# Nanobody substitutions against a chalcone isomerase domain-containing protein

Our target is a chalcone isomerase domain-containing protein from Aquabacterium sp.

Target sequence: MSVSSNVPWRLLIGLMWAAGLSTAHAAVGARVDGIPVEDAYQVEGNKVVLNGVGLRKRAFFRTDVTAIYLSEKRSTLEGIEALPGAKRIQLTLLRDIPGSIIARYFVSDFEQAATKEEFKSLINEVGAIGSIYGTIHHVSKGDVVNIDWVPGKGITSTLNGRALTLPGQPPYLNNELMYRIFMRMYVGAKTPEELRANLLGKSSSMRDAEPEKQ

Starting nanobody, numbered sequentially along the chain: QVQLVESGGGLVQAGGSLRLSCAASGRTSIATAMGWFRQAPGKEREFVAAIDLFLGGTYYADSVKGRFTISRDNAKNTVYLQMNSLKPEDTAVYYCAAQGPYGYDSYTPEGYDYWGQGTQVTVSS

In silico complex, binder last:
């Protein structure tokens, strides 16, 4: 599986990262929890723009800054689901997390977002993605995961631009229902209202109202 | 979706020990944290201790640090609170709580979605 949504110059991030903090471009809320948020990307030649950005929290910690990118802005889940074109769900990690724990978070979140019938019908796909995440030893603070919908091809995921695949599997999972459920994990009815509102581009506080980290 | 059953409460003399247990059942895989809160008569429910069920960290109220220990048996979906050097001030109903996948601020009762019925702990002087 190739990393096609990030331009080659972004793969030299080590050098541009040291100099490139000044190149961060963002809409309102240019930084969330110290993470610069880009205002646009190319997803395999398909332009996407920032729809919204929010802060995900679990238990005692802020886990990631989540951003949703769409071909054009939408303020409802239904609007997103009806929208043709590329989509990106981007997670920038705010802490170190073992890969096995990421897989458990994914399965838990997916099962919560899916109906019982949907989860049952997609059990093999969920298992495959959980296995992919389980092969990652860990992610570190600042690591970036993209979960992309590529028109005409399907779902592809990357970690810091590197494709997340299993040997012998196709580079894309062409399953629209799967990606609709991915989107529900962040902007569905069961998600926290503040996170959902922020990701849907409805102006709300992006201030750090996080638990003490001492 | 998650059911919690506490046990192990009772009457004990100051300086004594008790071990509380909280058995979780149902969709336990969705719980991200479990913890203990307590409520003395005329007081608000207050945080005692909690454990992050994914990352394993443990957290304690200042008033119980060094005396209470929270632990988990992953195979049994059970969380324990070992309470040592008990004081009359520890007298309260102790509640087990579990936080769902979207819960946050695990130091407050509002951060928890599932609750047990509580177990009385009485520490006599």
């Amino acid at each position: 599986m190739s990393v096609s949504s990030n331009v080659p110059w972004r793969l030299l991030i080590g050098l541009m990262w040291a100099a490139g903090l000044s190149t961060a471009h963002a809409a309102v809320g240019a930084r969330v929890d110290g993470i610069p948020v880009e205002d646009a990307y190319q997803v395999e030649g398909n332009k996407v723009v920032l729809n919204g950005v929010g802060l995900r929290k679990r238990a005692f910690f802020r886990t990631d800054v989540t951003a949703i990118y769409l071909s054009e802005k939408r303020s409802t889940l239904e609007g997103i689901e009806a929208l043709p074109g590329a989509k990106r769900i981007q997670l920038t990690l705010l802490r170190d997390i073992p890969g096995s724990i990421i897989a458990r978070y994914f399965v838990s979140d997916f099962e919560q977002a899916a109906t019982k019938e949907e989860f049952k019908s997609l059990i093999n796909e969920v298992g495959a993605i959980g296995s992919i995440y389980g092969t990652i030893h860990h992610v570190s603070k600042g690591d970036v995961v993209n979960i992309d919908w590529v028109p005409g091809k399907g779902i592809t995921s990357t970690l810091n631009g590197r494709a997340l695949t299993l040997p012998g599997q196709p580079p894309y999972l062409n399953n629209e229902l799967m990606y609709r459920i991915f989107m529900r994990m962040y902007v569905g009815a069961k998600t926290p209202e503040e996170l959902r509102a922020n990701l849907l581009g409805k102006s709300s506080s992006m201030r750090d109202a996080e638990p003490e980290k001492q | 979706q998650v059911q919690l059953v506490e046990s192990g409460g009772g009457l004990v003399q100051a300086g004594g020990s008790l071990r509380l247990s909280c058995a979780a059942s149902g969709r336990t895989s969705i719980a991200t944290a479990m913890g203990w809160f307590r409520q003395a008569p005329g007081k608000e429910r207050e945080f005692v201790a909690a454990i992050d069920l994914f990352l394993g960290g443990t957290y304690y109220a200042d008033s119980v640090k060094g005396r209470f220990t929270i632990s988990r048996d992953n195979a049994k979906n059970t969380v324990y609170l070992q309470m040592n050097s008990l004081k009359p001030e520890d007298t309260a109903v102790y509640y087990c709580a579990a936080q769902g996948p979207y819960g946050y601020d695990s130091y407050t009762p509002e951060g928890y979605d599932y609750w047990g019925q509580g177990t009385q702990v009485t520490v006599s002087s």

Every structure and outcome here is a prediction, with no measured affinity behind it.

## Asp52Asn/Phe54Leu

We begin in CDR2 with Asp52Asn/Phe54Leu, which is expected to hurt badly. In the parent, our best design so far, Phe54 rests against the target's helical Ile101, Arg104 and Tyr105, while Asp52 only grazes target Ala59, Phe60 and Phe61. The candidate cannot be placed reliably on the target, so we have no new contacts to inspect, and either substitution could be responsible.

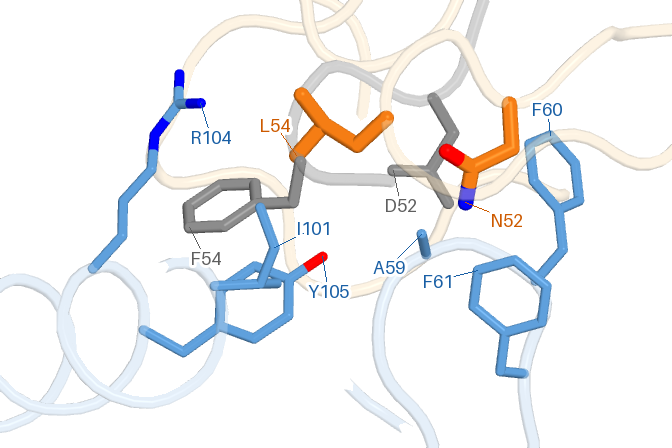
Asp52Asn/Phe54Leu near target Phe60, Ile101, Arg104 and Tyr105, with old side chains gray, new ones orange and target residues blue. In every panel, a dashed line is a polar contact in that particular model; the text counts only contacts that most of the models share.

## Phe54Met/Tyr102Phe

Next comes Phe54Met/Tyr102Phe, and it is expected to make little difference. Methionine keeps target Arg104 and Tyr105 but lets go of Ile101. In CDR3, the ring at 102 stays against target Gln112, Lys190 and Thr191, exchanging Pro192 for Asp109 and Met185. Both positions remain large and hydrophobic, which may explain the tolerance. We keep the parent.

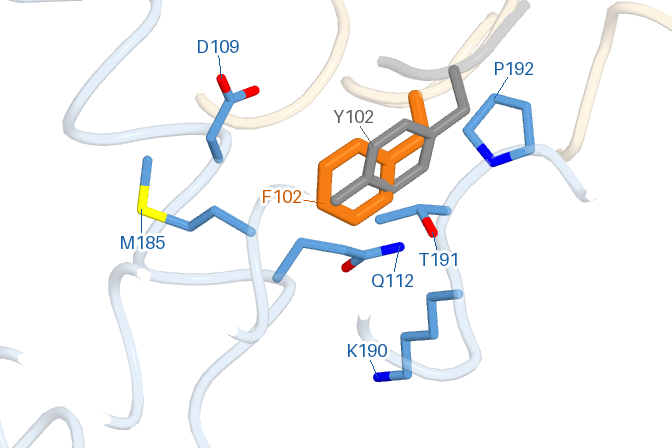
Tyr102Phe among target Asp109, Gln112, Met185, Lys190, Thr191 and Pro192.

## Asp105Asn

With Asp105Asn in CDR3, predicted binding stays about level. Either side chain only brushes target Ala59, so removing the negative charge seems to disturb little here. The parent stands.

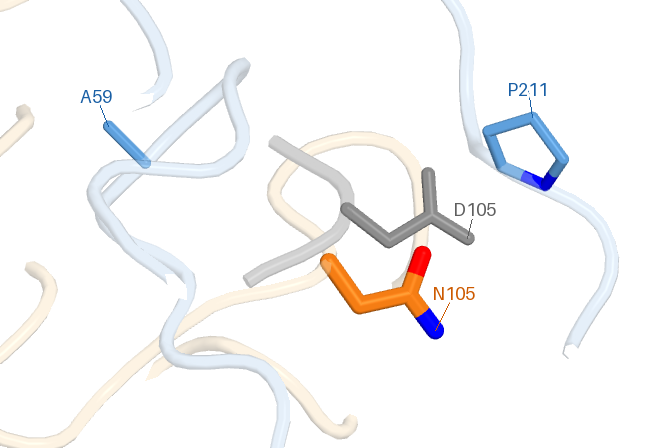
Asp105Asn with target Ala59 and Pro211.

## Tyr102Phe

What about Tyr102Phe alone? It is expected neither to help nor to hurt. The ring trades target Pro192 for Asp109 while holding Gln112, Lys190 and Thr191. The tyrosine hydroxyl therefore looks dispensable, but we stay with the starting design.

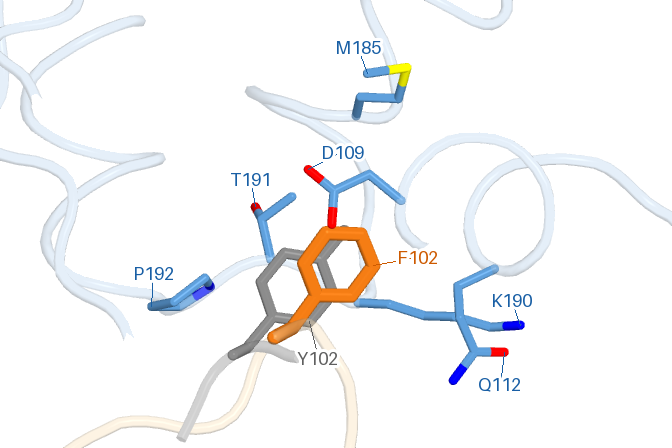
Tyr102Phe beside target Asp109, Gln112, Lys190, Thr191 and Pro192.

## Ala33Val

Moving to CDR1, Ala33Val has no appreciable expected effect. Alanine hardly reaches target Ala59 and Phe60, whereas the larger valine settles against Ala59. That contact apparently adds little, and the substitution is set aside.

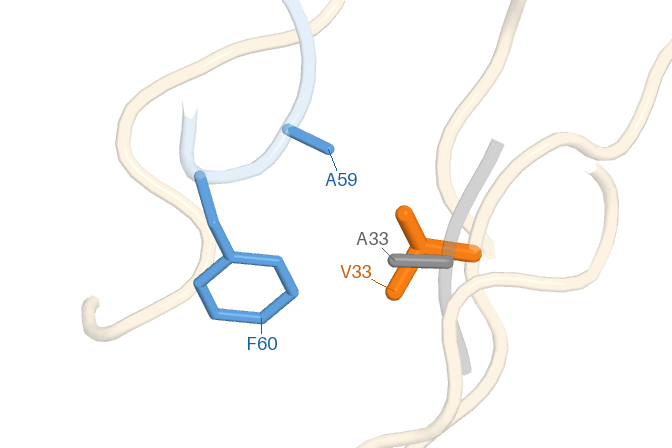
Ala33Val next to target Ala59 and Phe60.

## Tyr59Met

Tyr59Met, in CDR2, comes out roughly even in the prediction. The binder's tyrosine lies against target Phe60 and Phe61, and methionine keeps only Phe60. Meanwhile, the backbone of binder Leu53 gains a hydrogen bond to target Arg104, possibly offsetting the loss. The parent is unchanged.

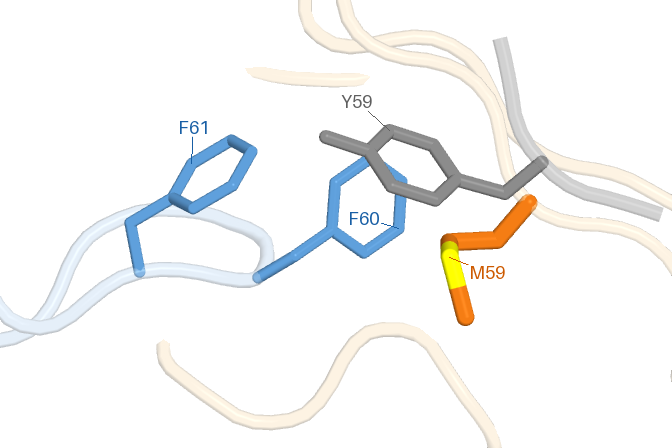
Tyr59Met alongside target Phe60 and Phe61.

## Tyr102Phe/Ser106Gly

Now take Tyr102Phe/Ser106Gly. This pair is expected to help, and it becomes the parent. Phe102 again exchanges target Pro192 for Asp109 and Met185. Gly106 keeps the backbone-to-backbone hydrogen bond with target Ala59, but gives up serine's additional bond to that backbone and its packing against Ala59 and Phe60. Binder Gln99 now leans on Ala59.

Since Tyr102Phe alone is neutral, glycine appears to make the difference, at least in this pairing. Perhaps having no side chain lets CDR3 fit the target loop more comfortably.

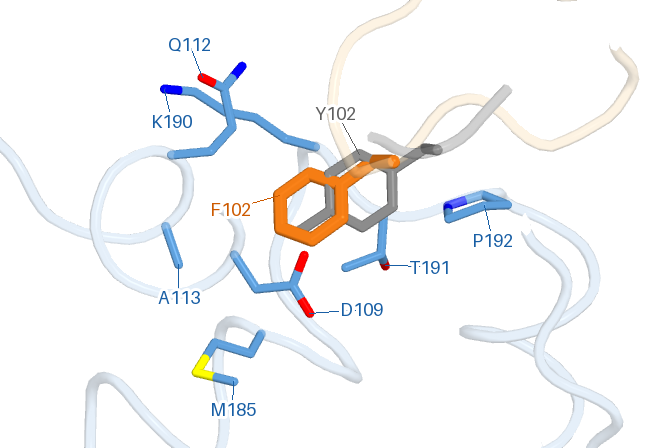
Tyr102Phe with target Asp109, Gln112, Ala113, Met185 and Lys190 through Pro192.

## Tyr104Asp

On that parent, Tyr104Asp is expected to help, so we carry it forward. Tyrosine lies against target Lys57 and Pro192. Aspartate keeps Pro192, and its backbone hydrogen-bonds to the backbones of target Lys57 and Ala59. Elsewhere, binder Phe47, Leu55 and Tyr59 pick up target Phe60, Arg95 and Phe61, respectively. A smaller residue may let the backbones approach, and an acid plausibly suits the nearby lysine, although we see no salt bridge.

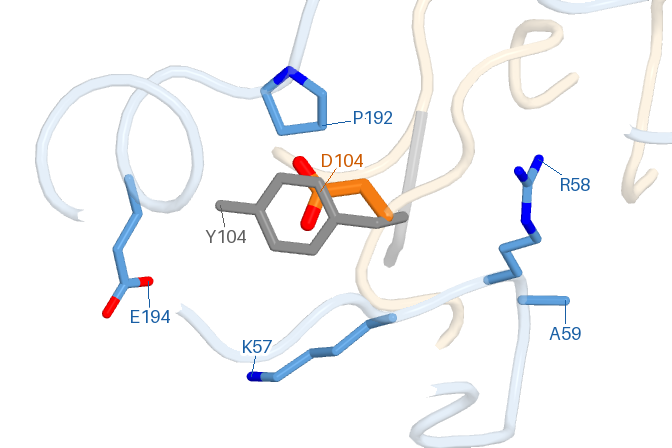
Tyr104Asp near target Lys57, Arg58, Ala59 and Pro192.

## Asp105Asn

We return to Asp105Asn, which this time is expected to help and joins the parent. The residue remains peripheral, skimming target Arg58 and Ala59 where aspartate skims Lys57 and Ala59. Binder Phe54 gains target Ser108, and binder Pro101 gains Asp109. Binder Gln99 swaps its hydrogen bond to Ala59 for packing, while Phe47 and Tyr59 lose their recent gains.

These mixed changes give no clear explanation. One possibility is that, with Asp104 next door, a second negative charge has become unfavorable.

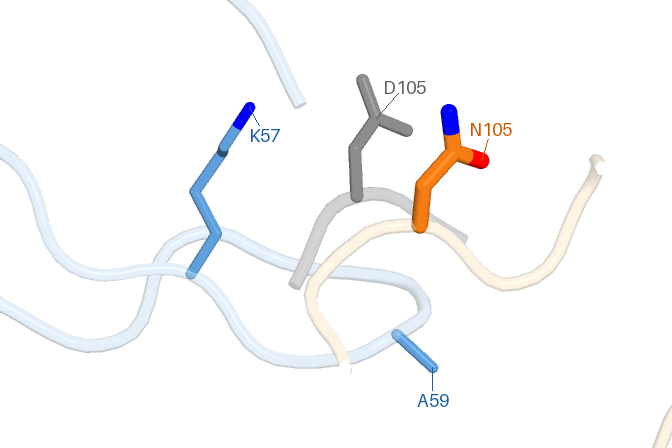
Asp105Asn beside target Lys57 and Ala59.

## Ala33Val

Revisiting Ala33Val, we find it is now expected to help, and we keep it. Where alanine only grazes the target loop, valine meets Phe60, rather than Ala59 as it did earlier. Binder Ser29 also gains a hydrogen bond to target Glu111, while binder Gln99 loses its packing against Ala59. Valine's hydrophobic branch suits an aromatic neighbor, and the altered CDR3 may be what brings them together.

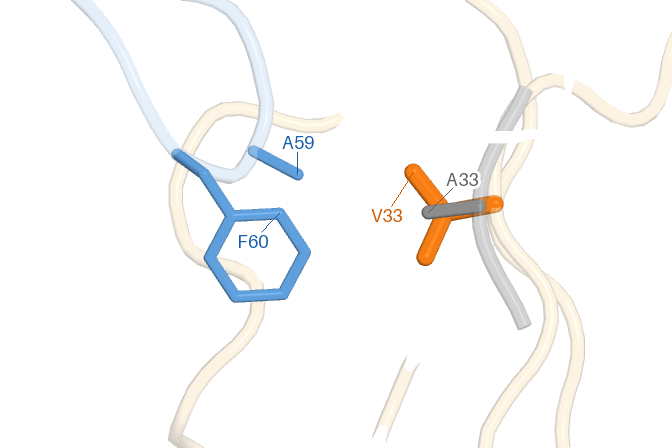
Ala33Val with target Ala59 and Phe60.

## Phe102Asp

Phe102Asp is expected to hurt severely. The parent's ring nestles among target Asp109, Gln112, Ala113, Met185, Lys190 and Thr191. Aspartate manages only a hydrogen bond to Gln112 and contact with Lys190. It probably leaves this space underfilled and puts a negative charge near Asp109. New hydrogen bonds from binder Arg27 and Ile30 to target Glu111 and Ser108 do not compensate, and phenylalanine stays.

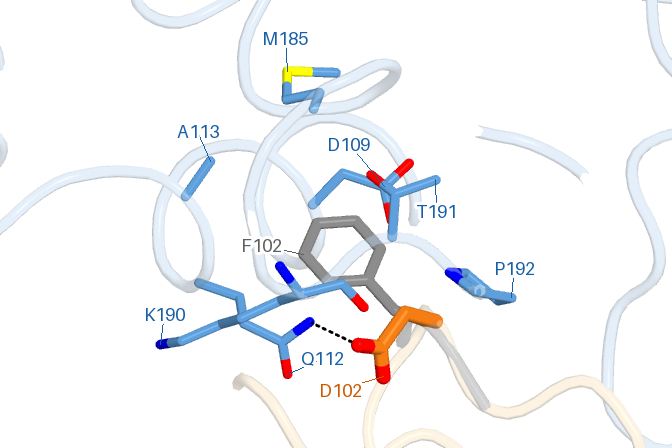
Phe102Asp among target Asp109, Gln112, Ala113, Met185, Lys190 and Thr191.

## Asp104Tyr/Gly106Ser

Asp104Tyr/Gly106Ser restores two starting residues and is expected to hurt a great deal. In the current parent, Asp104 sits against target Lys57 and Pro192, without its earlier backbone bonds. Tyrosine instead lies along Lys57, Arg58 and Ala59. Serine regains its extra hydrogen bond and packing at target Ala59 and Phe60, while binder Ala50 loses Phe60. Notice that added local contacts need not mean a better fit. We cannot divide the blame between these substitutions, and we take neither.

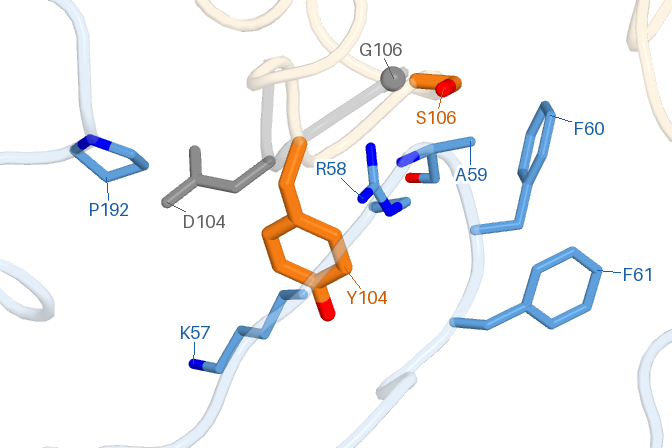
Asp104Tyr/Gly106Ser with target Lys57 through Phe61 and Pro192.

## Gly106Asp

Our next candidate, Gly106Asp, is expected to hurt sharply. Glycine's backbone bonds to target Ala59, but with aspartate no dependable complex emerges. Crowding or an unfavorable charge beside target Phe60 is plausible, though we have no contacts to confirm it. We retain the parent.

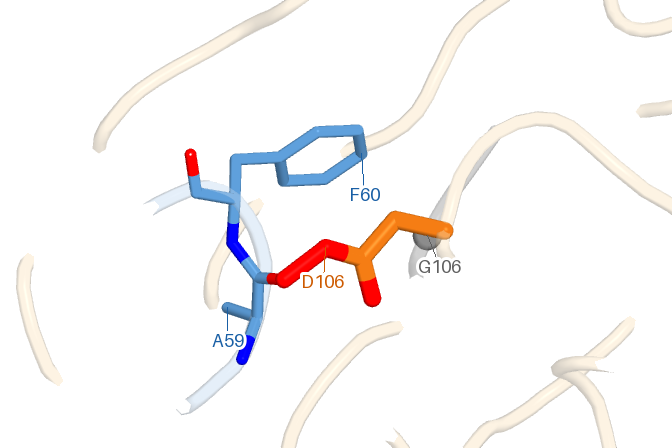
Gly106Asp near target Ala59 and Phe60.

## Gly106Trp

For Gly106Trp, the expected harm is large. Tryptophan presses against target Ala59 and Phe60, but the backbone hydrogen bond disappears. Binder Val33 and Asp52 gain contacts with that loop, while binder Asp104 loses target Lys57 and binder Tyr107 loses Phe60. The bulky ring seems to displace CDR3, so glycine remains.

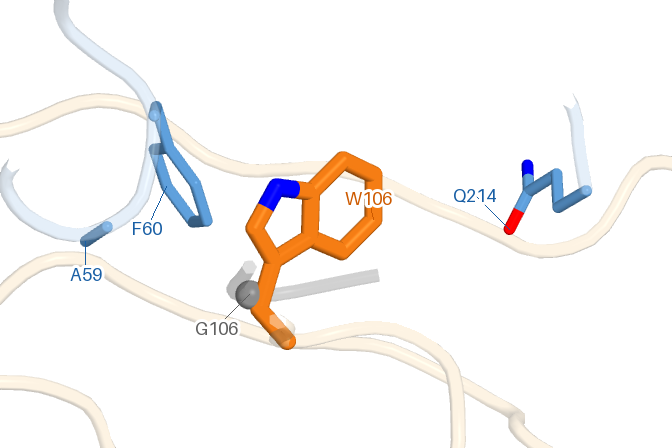
Gly106Trp beside target Ala59 and Phe60.

## Gly106Gln

Gly106Gln is expected to hurt greatly as well. Glutamine touches target Ala59 and Phe60 and bonds to the Ala59 backbone through its side chain. However, the backbone-to-backbone bond goes, as does binder Pro101's bond to target Arg58. New CDR1 contacts do not rescue the candidate, which suggests that the fit of the CDR3 backbone matters more. The parent stays.

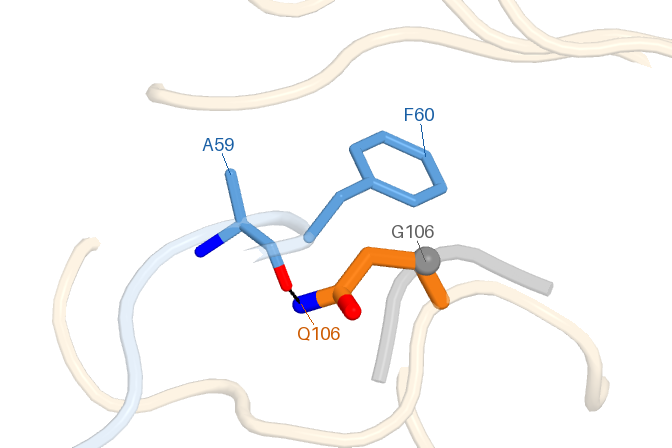
Gly106Gln with target Ala59 and Phe60.

## Ala33Val/Tyr102Phe/Tyr104Asp/Asp105Asn/Ser106Gly

Our best design overall carries these five substitutions and is predicted to bind far better than the start, with a confidently modelled interface.

Final sequence: QVQLVESGGGLVQAGGSLRLSCAASGRTSIATVMGWFRQAPGKEREFVAAIDLFLGGTYYADSVKGRFTISRDNAKNTVYLQMNSLKPEDTAVYYCAAQGPFGDNGYTPEGYDYWGQGTQVTVSS

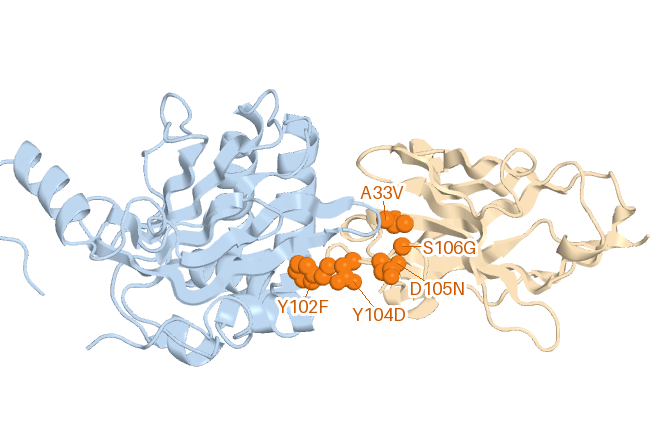
The whole final complex, with the target pale blue, the binder pale orange and side chains that differ from the start as orange spheres.

So what does this target want? The predictions favor a CDR3 that fits closely along target Lys57 to Phe60, with backbone hydrogen bonds from binder Pro101 to Arg58 and from binder Gly103 and Gly106 to Ala59. They prefer glycine at binder position 106 and aspartate over tyrosine at 104. Asn105 and Val33 are favored only after CDR3 has changed, so a neutral substitution can deserve another try.

They also favor largely hydrophobic surroundings for target Phe60, supplied by binder Val33, Ala50, Tyr59 and Tyr107, and an aromatic ring at binder 102, between target Gln112 and Lys190. On the target's helical surface, the modelled interface keeps binder Phe54 against Arg104 and Tyr105, binder Leu55 against Ile101, and binder Arg27 in a salt bridge with Glu111.

The predictions argue against aspartate at binder 102, the Asp52Asn/Phe54Leu pair, and every side chain tried in place of Gly106, even those that add contacts of their own.